# Side-chain swaps in a nanobody against an IDEAL domain-containing protein

The target's only tryptophan sat on a helix at the binding site, in a patch of aromatic and hydrophobic side chains bordered by charged ones. That target was an IDEAL domain-containing protein from Bacillales, possibly a single domain of it, and the binder was a 122-residue nanobody.

Target sequence: MAGSTYENELFEKLKMIRQGYRAPRQVLQSLYARMMLEYSVYEFTKARFERLIDKALDDKDEDAFHTLTSQYNDWIVKYQSGNTISEHGYELECNFEAVKPPISS

Starting nanobody: QVQLQESGGGLVQAGGSLRLSCTTSGFTVNEAALSWFRQAPGEEREFVGAIRPGTGITYYADSVKGRFTISRDNAKNTFYLQMNSLKTEDTAVYYCAALLIPYDTWELTEYWGQGTQVTVSS

Structure prediction before any mutation:
Amino acid sequence: MAGSTYENELFEKLKMIRQGYRAPRQVLQSLYARMMLEYSVYEFTKARFERLIDKALDDKDEDAFHTLTSQYNDWIVKYQSGNTISEHGYELECNFEAVKPPISS
Amino acid sequence: QVQLQESGGGLVQAGGSLRLSCTTSGFTVNEAALSWFRQAPGEEREFVGAIRPGTGITYYADSVKGRFTISRDNAKNTFYLQMNSLKTEDTAVYYCAALLIPYDTWELTEYWGQGTQVTVSS
């Protein structure tokens, strides 16, 4: 799941920008790098929340569990409706959660 | 506090090699994406290469691919840019930038170093 599906989606978005704006190759490389780096930080952070929540359950730490799940829910909402990446005047919408990518619209 | 400081810049002859360092503090090296950028006078800032958090997979701009290598040393909280087969076109101020989500804000945040000059002479 992580890596290939989201990388393909991001790559297809780059192709649309290139076709629509005829952006220089250097700008496209920067955009691709930025998208992949933001995705990587997102995935790292998500995995960390999940590990901390699992730890709280294993330890039966009710206060930590409620705090962490509340923080996780507030944090993940930023990504469920998509996020916008901007570079050199170009904007690209991404959805790092696989639930509802806006590919067909 | 998050801090990034580049070092290792200088004057080098074309065909030569140079190693830049990005010394960091205020975060765990493994949790950040780190990028190298460069900017020549009168030009836009250009992406050089990057390294992912965790896995450490690297990416490079076509102009430097095969000549430049990014690495990190977790024990020293340092990222490196090894530059080989240098060309006069590589002359620029080189910057490192880190992208991470700090625990205290949970907001994706970007931090920049001050830059280090690299000059490649013929």

All structures and binding outcomes here were predicted by computer from a modelled interface, and none was measured. Numbering runs sequentially along each chain and follows no antibody scheme. Each variant was built on and compared with the reference, the best design up to that point.

## 1. I101W

Replacing the nanobody's CDR3 residue Ile101 with tryptophan was computed to be strongly unfavorable. The isoleucine had rested against target Val41, Thr45 and Trp75, whereas the variant could not be placed reliably on the target. The fused rings may have been too bulky for that space. The starting design remained the reference.

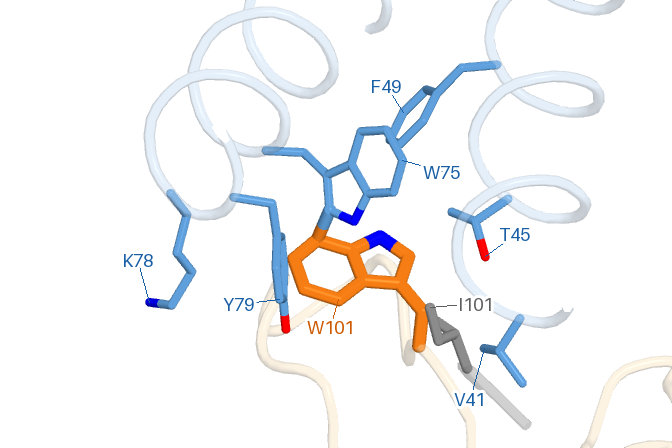
I101W is shown with the old side chain in gray, the new one in orange and target residues, including Val41, Thr45 and Trp75, in blue. Only one of the repeated predictions is pictured each time, with dashes for its possible hydrogen bonds; some don't hold up in repeat predictions, and the text doesn't count them.

## 2. L99Y

Tyrosine in place of Leu99, also in CDR3, was expected to hurt binding and was dropped. Leucine had lain against target Leu37 and Glu38. No trustworthy arrangement emerged for the tyrosine variant, so crowding of that helix by the longer, rigid side chain was only a possible explanation.

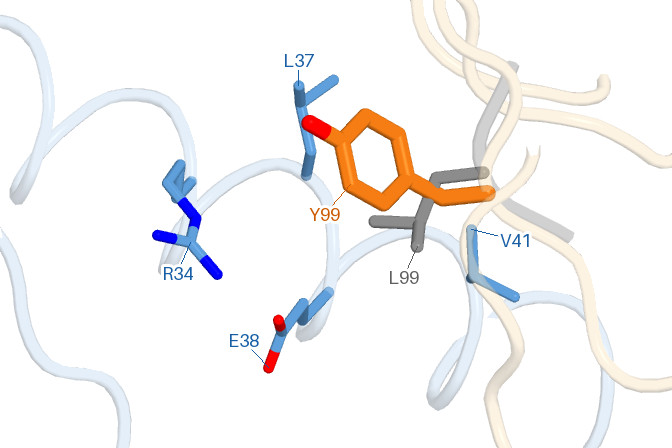
L99Y is drawn beside target Arg34, Leu37, Glu38 and Val41.

## 3. L99H

Histidine at the same position was computed to be neutral. Like leucine, it met target Leu37 and Glu38. Elsewhere, binder Thr105 and Leu108 gained backbone hydrogen bonds to target Lys78 and Tyr79, respectively. However, binder Arg45 came near the similarly charged target Arg34, and packing was lost at target Gln29, Met36 and Thr45. These changes may have cancelled out, and Leu99 stayed.

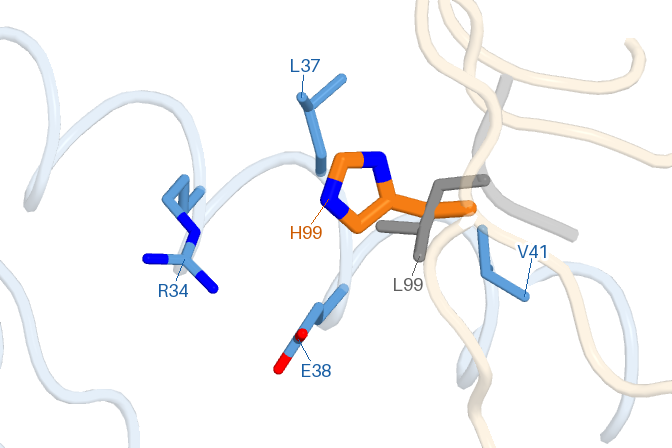
L99H appears with target Arg34, Leu37, Glu38 and Val41.

## 4. Y103R

The swap of CDR3 Tyr103 for arginine was computed to be favorable. Tyrosine had leaned on target Arg48 and formed a hydrogen bond with it. Arginine kept the packing, lost the bond and brought two positive charges close together, so the contacts did not readily explain the gain. Arginine side chains can stack despite their charge, which may have played a part. The Y103R design became the reference.

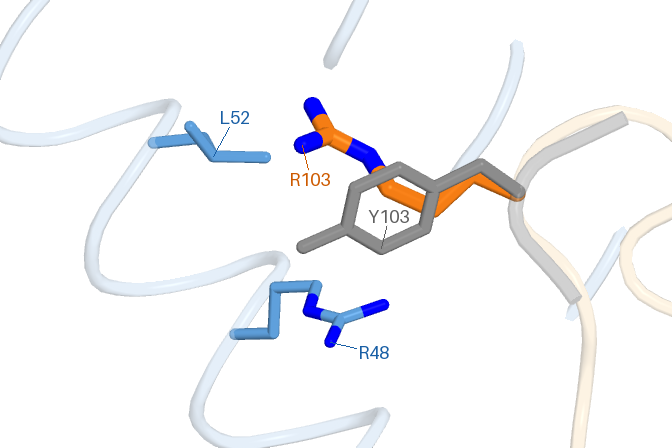
Target Arg48 and Leu52 are shown around Y103R.

## 5. I101V

Shortening binder Ile101 to valine was expected to make little difference. Of isoleucine's target partners, Val41, Thr45 and Trp75, valine kept only Thr45. Meanwhile, binder Arg45 gained a salt bridge to target Glu87, and binder Glu107 settled against target Lys78, perhaps making up for the shorter reach. The swap was not kept.

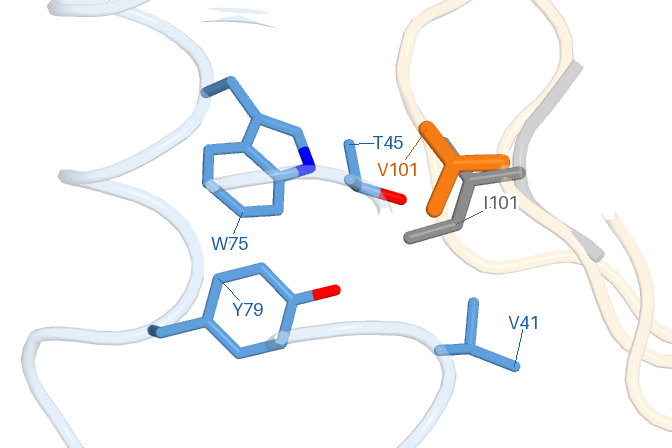
I101V is shown among target Val41, Thr45, Trp75 and Tyr79.

## 6. A33W

Tryptophan at the nanobody's Ala33, in CDR1, was expected to hurt badly. The alanine's methyl group had sat directly against target Leu37, and with tryptophan there was no dependable model of the complex. The two chains probably approached too closely here to admit a large ring system. Alanine was retained.

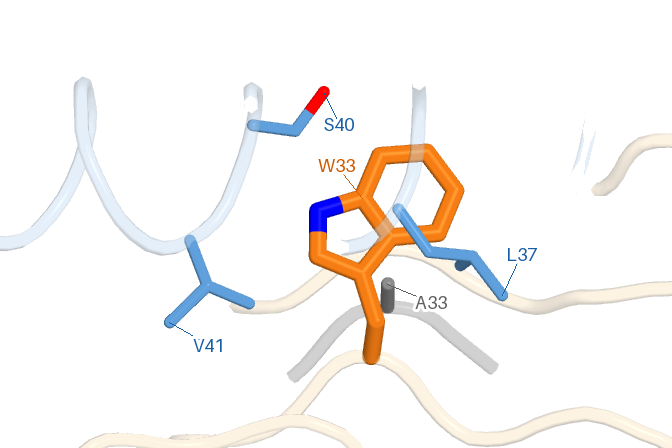
A33W is pictured with target Leu37, Ser40 and Val41.

## 7. W106M

Predicted binding was essentially unchanged when methionine replaced Trp106 in CDR3. Tryptophan had covered target Thr45 and Phe49 and made a backbone hydrogen bond to Lys78. Methionine lay against Phe49 and Trp75, with a backbone hydrogen bond to the latter. Binder Leu108 also gained a backbone bond to target Tyr79, while binder Arg45 lost its own to target His88. A long, flexible hydrophobic chain apparently could stand in for the ring, but the reference kept Trp106.

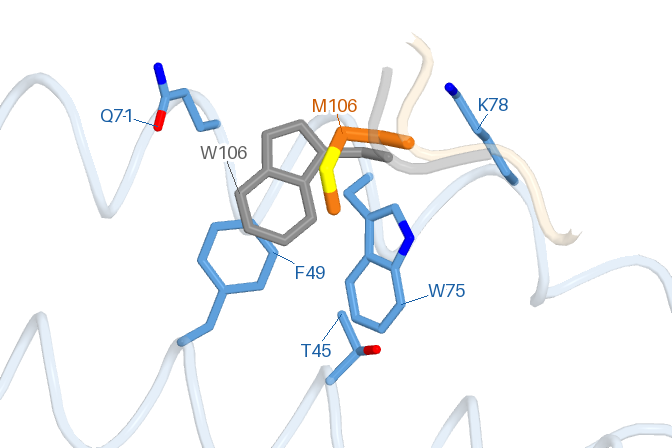
The view of W106M includes target Thr45, Phe49, Trp75 and Lys78.

## 8. L99H with Arg103 present

Histidine at binder position 99, now on the Y103R reference, was computed to be highly unfavorable and was discarded. In this background leucine had contacted target Leu37, Glu38 and Val41, whereas histidine only grazed Leu37 and Val41. New contacts from binder Phe37 to target Arg34 and from binder Leu108 to target Tyr79 evidently did not compensate. The same swap had been neutral in the starting design, suggesting that tolerance of this polar ring depended on how the rest of the loop sat.

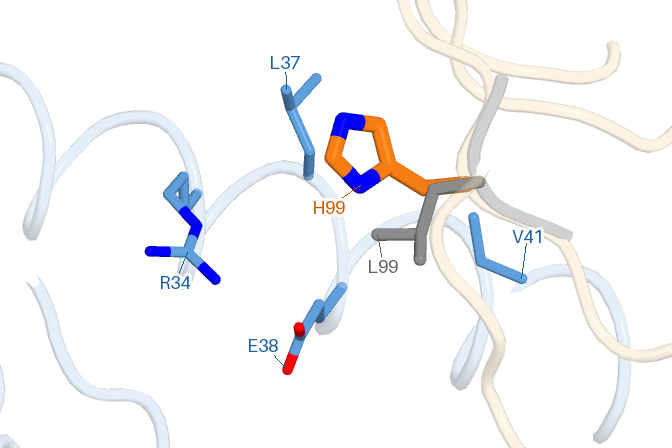
L99H is displayed next to target Arg34, Leu37, Glu38 and Val41.

## 9. R52H

In CDR2, exchanging Arg52 for histidine was expected to hurt. Both side chains rested on target Ser40, so the contacts left the decline unexplained. Arginine had formed a salt bridge with target Glu7 in the starting model, hinting that length or charge mattered, but that bridge was absent from the current reference. Arg52 stayed.

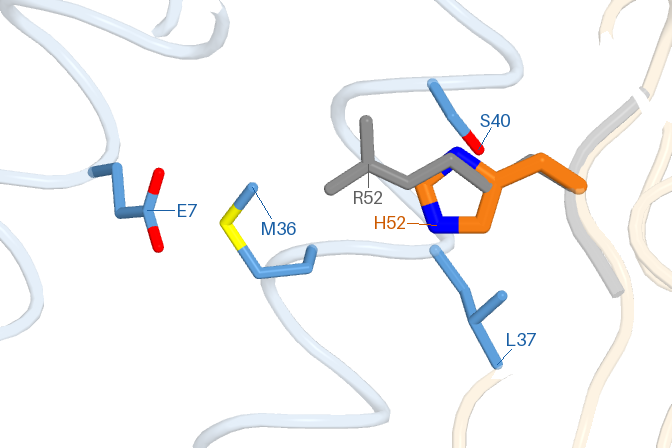
R52H is shown with target Glu7, Met36, Leu37 and Ser40.

## 10. W106S

Cutting binder Trp106 down to serine was computed to be very unfavorable. The packing against target Thr45 and Phe49 disappeared, and serine made only glancing contact with Trp75, Lys78 and Tyr79. The neighboring binder residue Thr105 took over the backbone hydrogen bonding to Lys78, which pointed to lost hydrophobic coverage as the likelier cause. The variant was set aside.

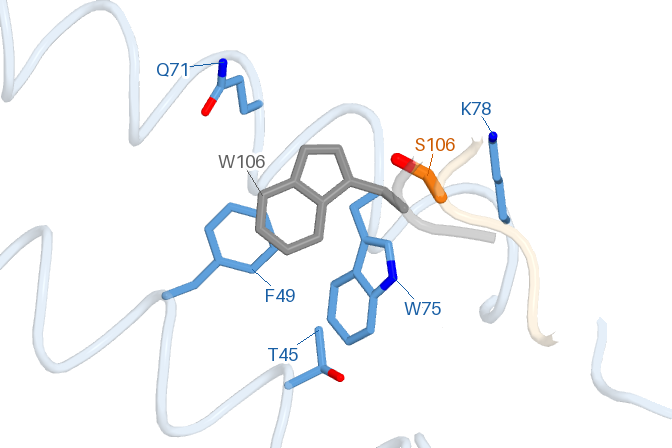
Target Thr45, Phe49, Trp75 and Lys78 accompany W106S.

## 11. L99V

Valine at the nanobody's position 99 was expected to hurt, and leucine was kept. The shorter side chain still met target Glu38 and Val41 but no longer reached Leu37, and binder Leu108 lost contact with Val41. Binder Phe37 gained packing on target Arg34, while binder Arg45 traded its backbone bond to target His88 for a salt bridge with Glu87 and drew near the positive Arg34. Thinner hydrophobic packing along the helix was a plausible cause.

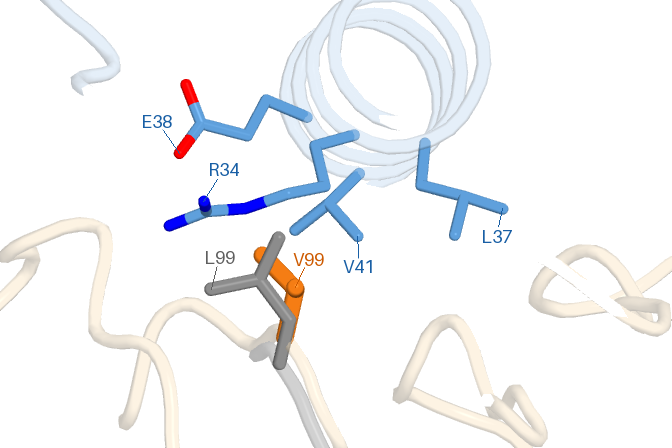
L99V is drawn alongside target Arg34, Leu37, Glu38 and Val41.

## 12. E31I

Changing Glu31 in CDR1 to isoleucine was computed to be sharply unfavorable. Glutamate had lain against target Phe44, and the variant yielded no reliable binding geometry. Although a hydrophobic residue might seem to suit a phenylalanine neighbor, the branched shape may have fitted poorly, or the negative charge may have been useful near target Arg48. The reference was unchanged.

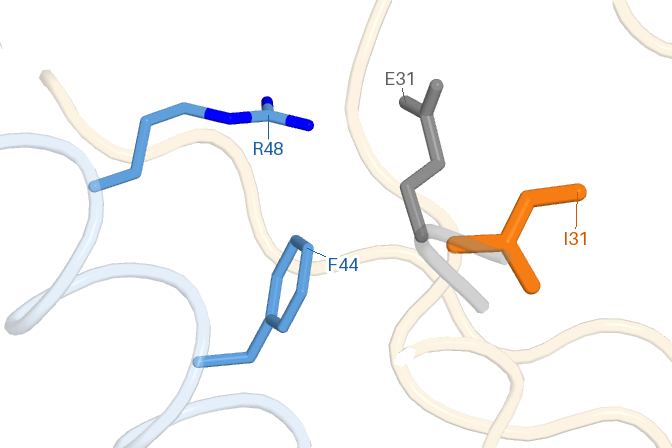
The E31I variant is laid onto the earlier design's pose, beside target Phe44 and Arg48.

## 13. Y59V

Valine in place of CDR2 Tyr59 was expected neither to help nor to hurt. The ring had touched the target's Tyr32 and Ala33, while valine found no consistent partner. Losing that packing at so little predicted cost suggested that it contributed little. The swap was not carried forward.

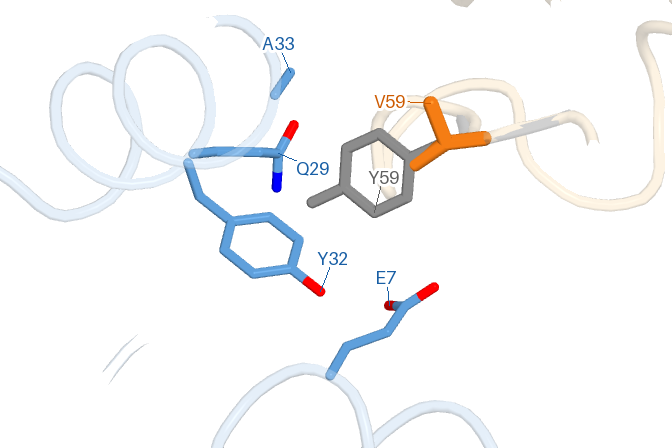
Y59V appears with the target's Glu7, Gln29, Tyr32 and Ala33.

## 14. L100F

Enlarging CDR3 Leu100 to phenylalanine had no appreciable computed effect. Either side chain merely brushed target Val41, and the variant lacked the backbone hydrogen bond between binder Arg45 and target His88. The position seemed too peripheral for the ring to find useful packing, and Leu100 remained.

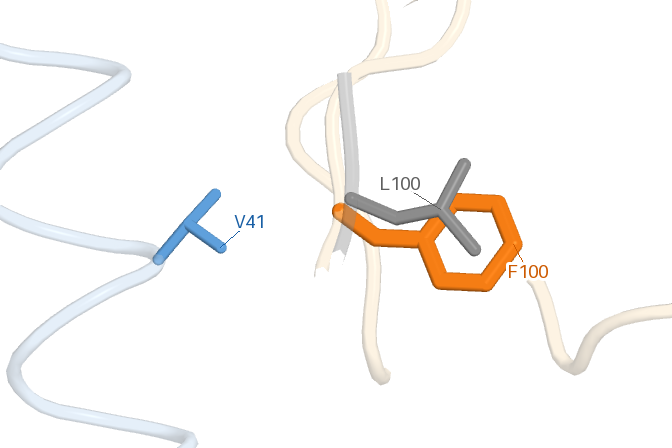
L100F is pictured near target Val41.

## 15. A33I

Isoleucine at the nanobody's Ala33 was expected to hurt severely and was rejected. Alanine had fitted against target Leu37, but this variant, like the tryptophan one, could not be positioned with confidence. Together they suggested a tight size limit, which even a medium-sized aliphatic side chain exceeded.

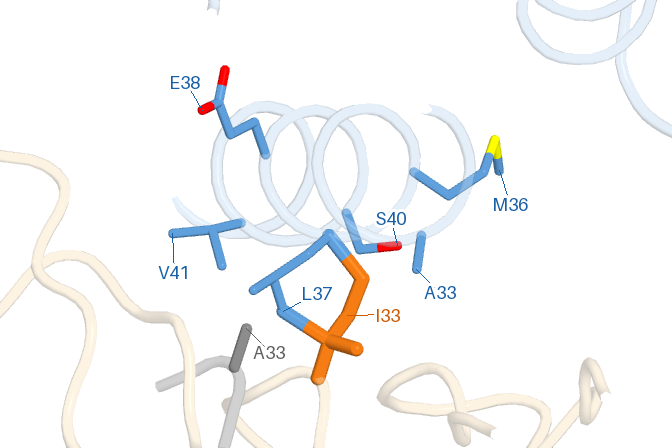
The binder's A33I swap is shown with target residues including Met36, Leu37, Ser40 and Val41.

## 16. W106N

With asparagine replacing binder Trp106, the computed effect was strongly unfavorable. Asparagine rested on target Trp75 but gave up the packing on Thr45 and Phe49 and the backbone hydrogen bond to Lys78. Since methionine had been tolerated and serine had not, the position appeared to need a sizeable nonpolar side chain that could reach Phe49. Tryptophan stayed.

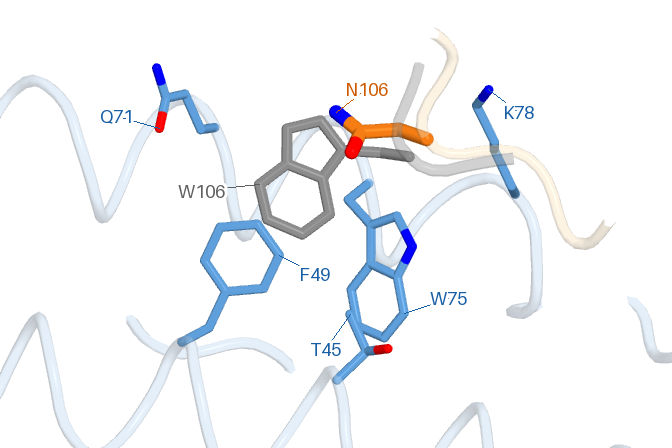
W106N is displayed among target Thr45, Phe49, Gln71, Trp75 and Lys78.

## 17. I101Y

Tyrosine in place of binder Ile101 was expected to help. It preserved the contacts with target Val41, Thr45 and Trp75 and extended to Tyr79, which binder Leu108 now also engaged through packing and a backbone hydrogen bond. In exchange, binder Leu99 left target Leu37, and the backbone bonds from binder Arg45 to target His88 and from binder Trp106 to target Lys78 were lost.

A single ring plausibly filled this aromatic patch better than isoleucine or valine, without the width of tryptophan. The swap joined Y103R in the new reference.

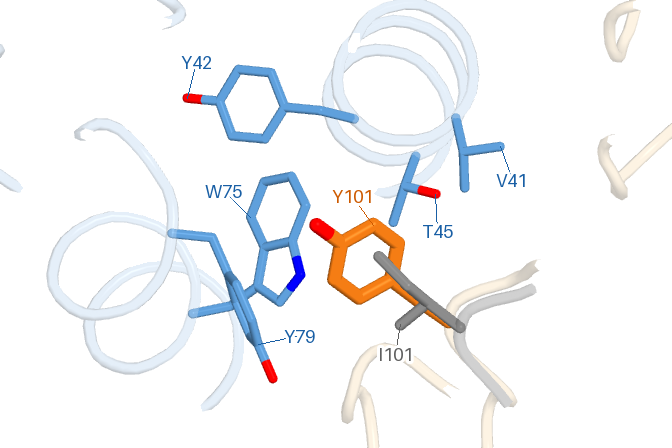
I101Y is shown with target Val41, Tyr42, Thr45, Trp75 and Tyr79.

## 18. S35I

Swapping Ser35 in CDR1 for isoleucine was computed to be roughly neutral. Serine had scarcely reached target Leu37, whereas isoleucine packed against it. The contacts did not reveal why this hydrophobic pairing brought no predicted gain, and serine was retained.

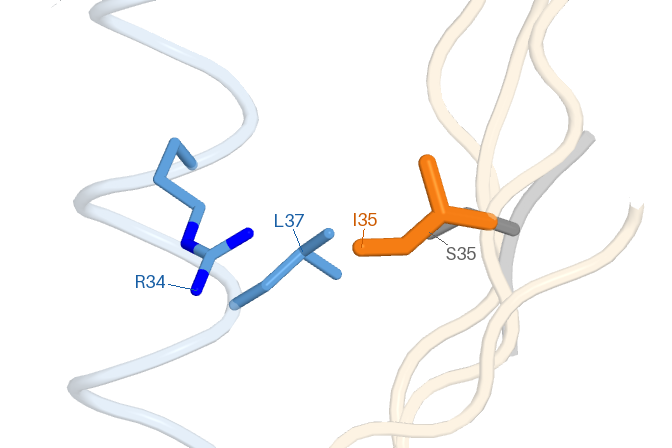
S35I is drawn beside target Arg34 and Leu37.

## The resulting design

The best design was Y103R/I101Y. Its predicted binding was far better than that of the starting nanobody, and its interface was modelled with confidence.

Final nanobody: QVQLQESGGGLVQAGGSLRLSCTTSGFTVNEAALSWFRQAPGEEREFVGAIRPGTGITYYADSVKGRFTISRDNAKNTFYLQMNSLKTEDTAVYYCAALLYPRDTWELTEYWGQGTQVTVSS

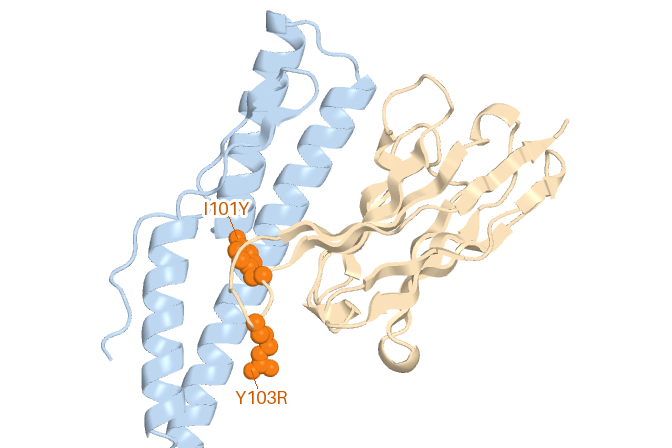
The whole final complex is shown with the target in pale blue, the binder in pale orange and the Y103R/I101Y side chains as orange spheres.

## What this target wanted from a binder

The predictions favored a CDR3 that covered the hydrophobic surface around target Trp75. Tyrosine did best at binder position 101, spanning target Val41, Thr45, Trp75 and Tyr79. Position 106 called for a large nonpolar residue, tryptophan or methionine, within reach of target Phe49. Leucine was the most dependable choice at 99. Arginine was preferred to tyrosine at 103, where it ended up against target Arg48 and Leu52, although the reason remained uncertain.

In the other loops, the predictions favored keeping the binder's small Ala33 against target Leu37, Arg52 against target Ser40 and Glu31 against target Phe44. Salt bridges bordered the final modelled interface, joining binder Glu31, Asp62, Glu107 and Glu110 to target Arg48, Arg25, Lys78 and Arg34, respectively. Of those acidic residues, only Glu31 was varied.

The changes to avoid, by these predictions, were added bulk at binder position 33, small polar residues at 106, tryptophan at 101, isoleucine at 31 and histidine at 52. At 99, tyrosine and valine were disfavored, as was histidine once Arg103 was present. The swaps tried at 35, 59 and 100 made little predicted difference, so gaining or losing a contact did not by itself show whether a design would improve.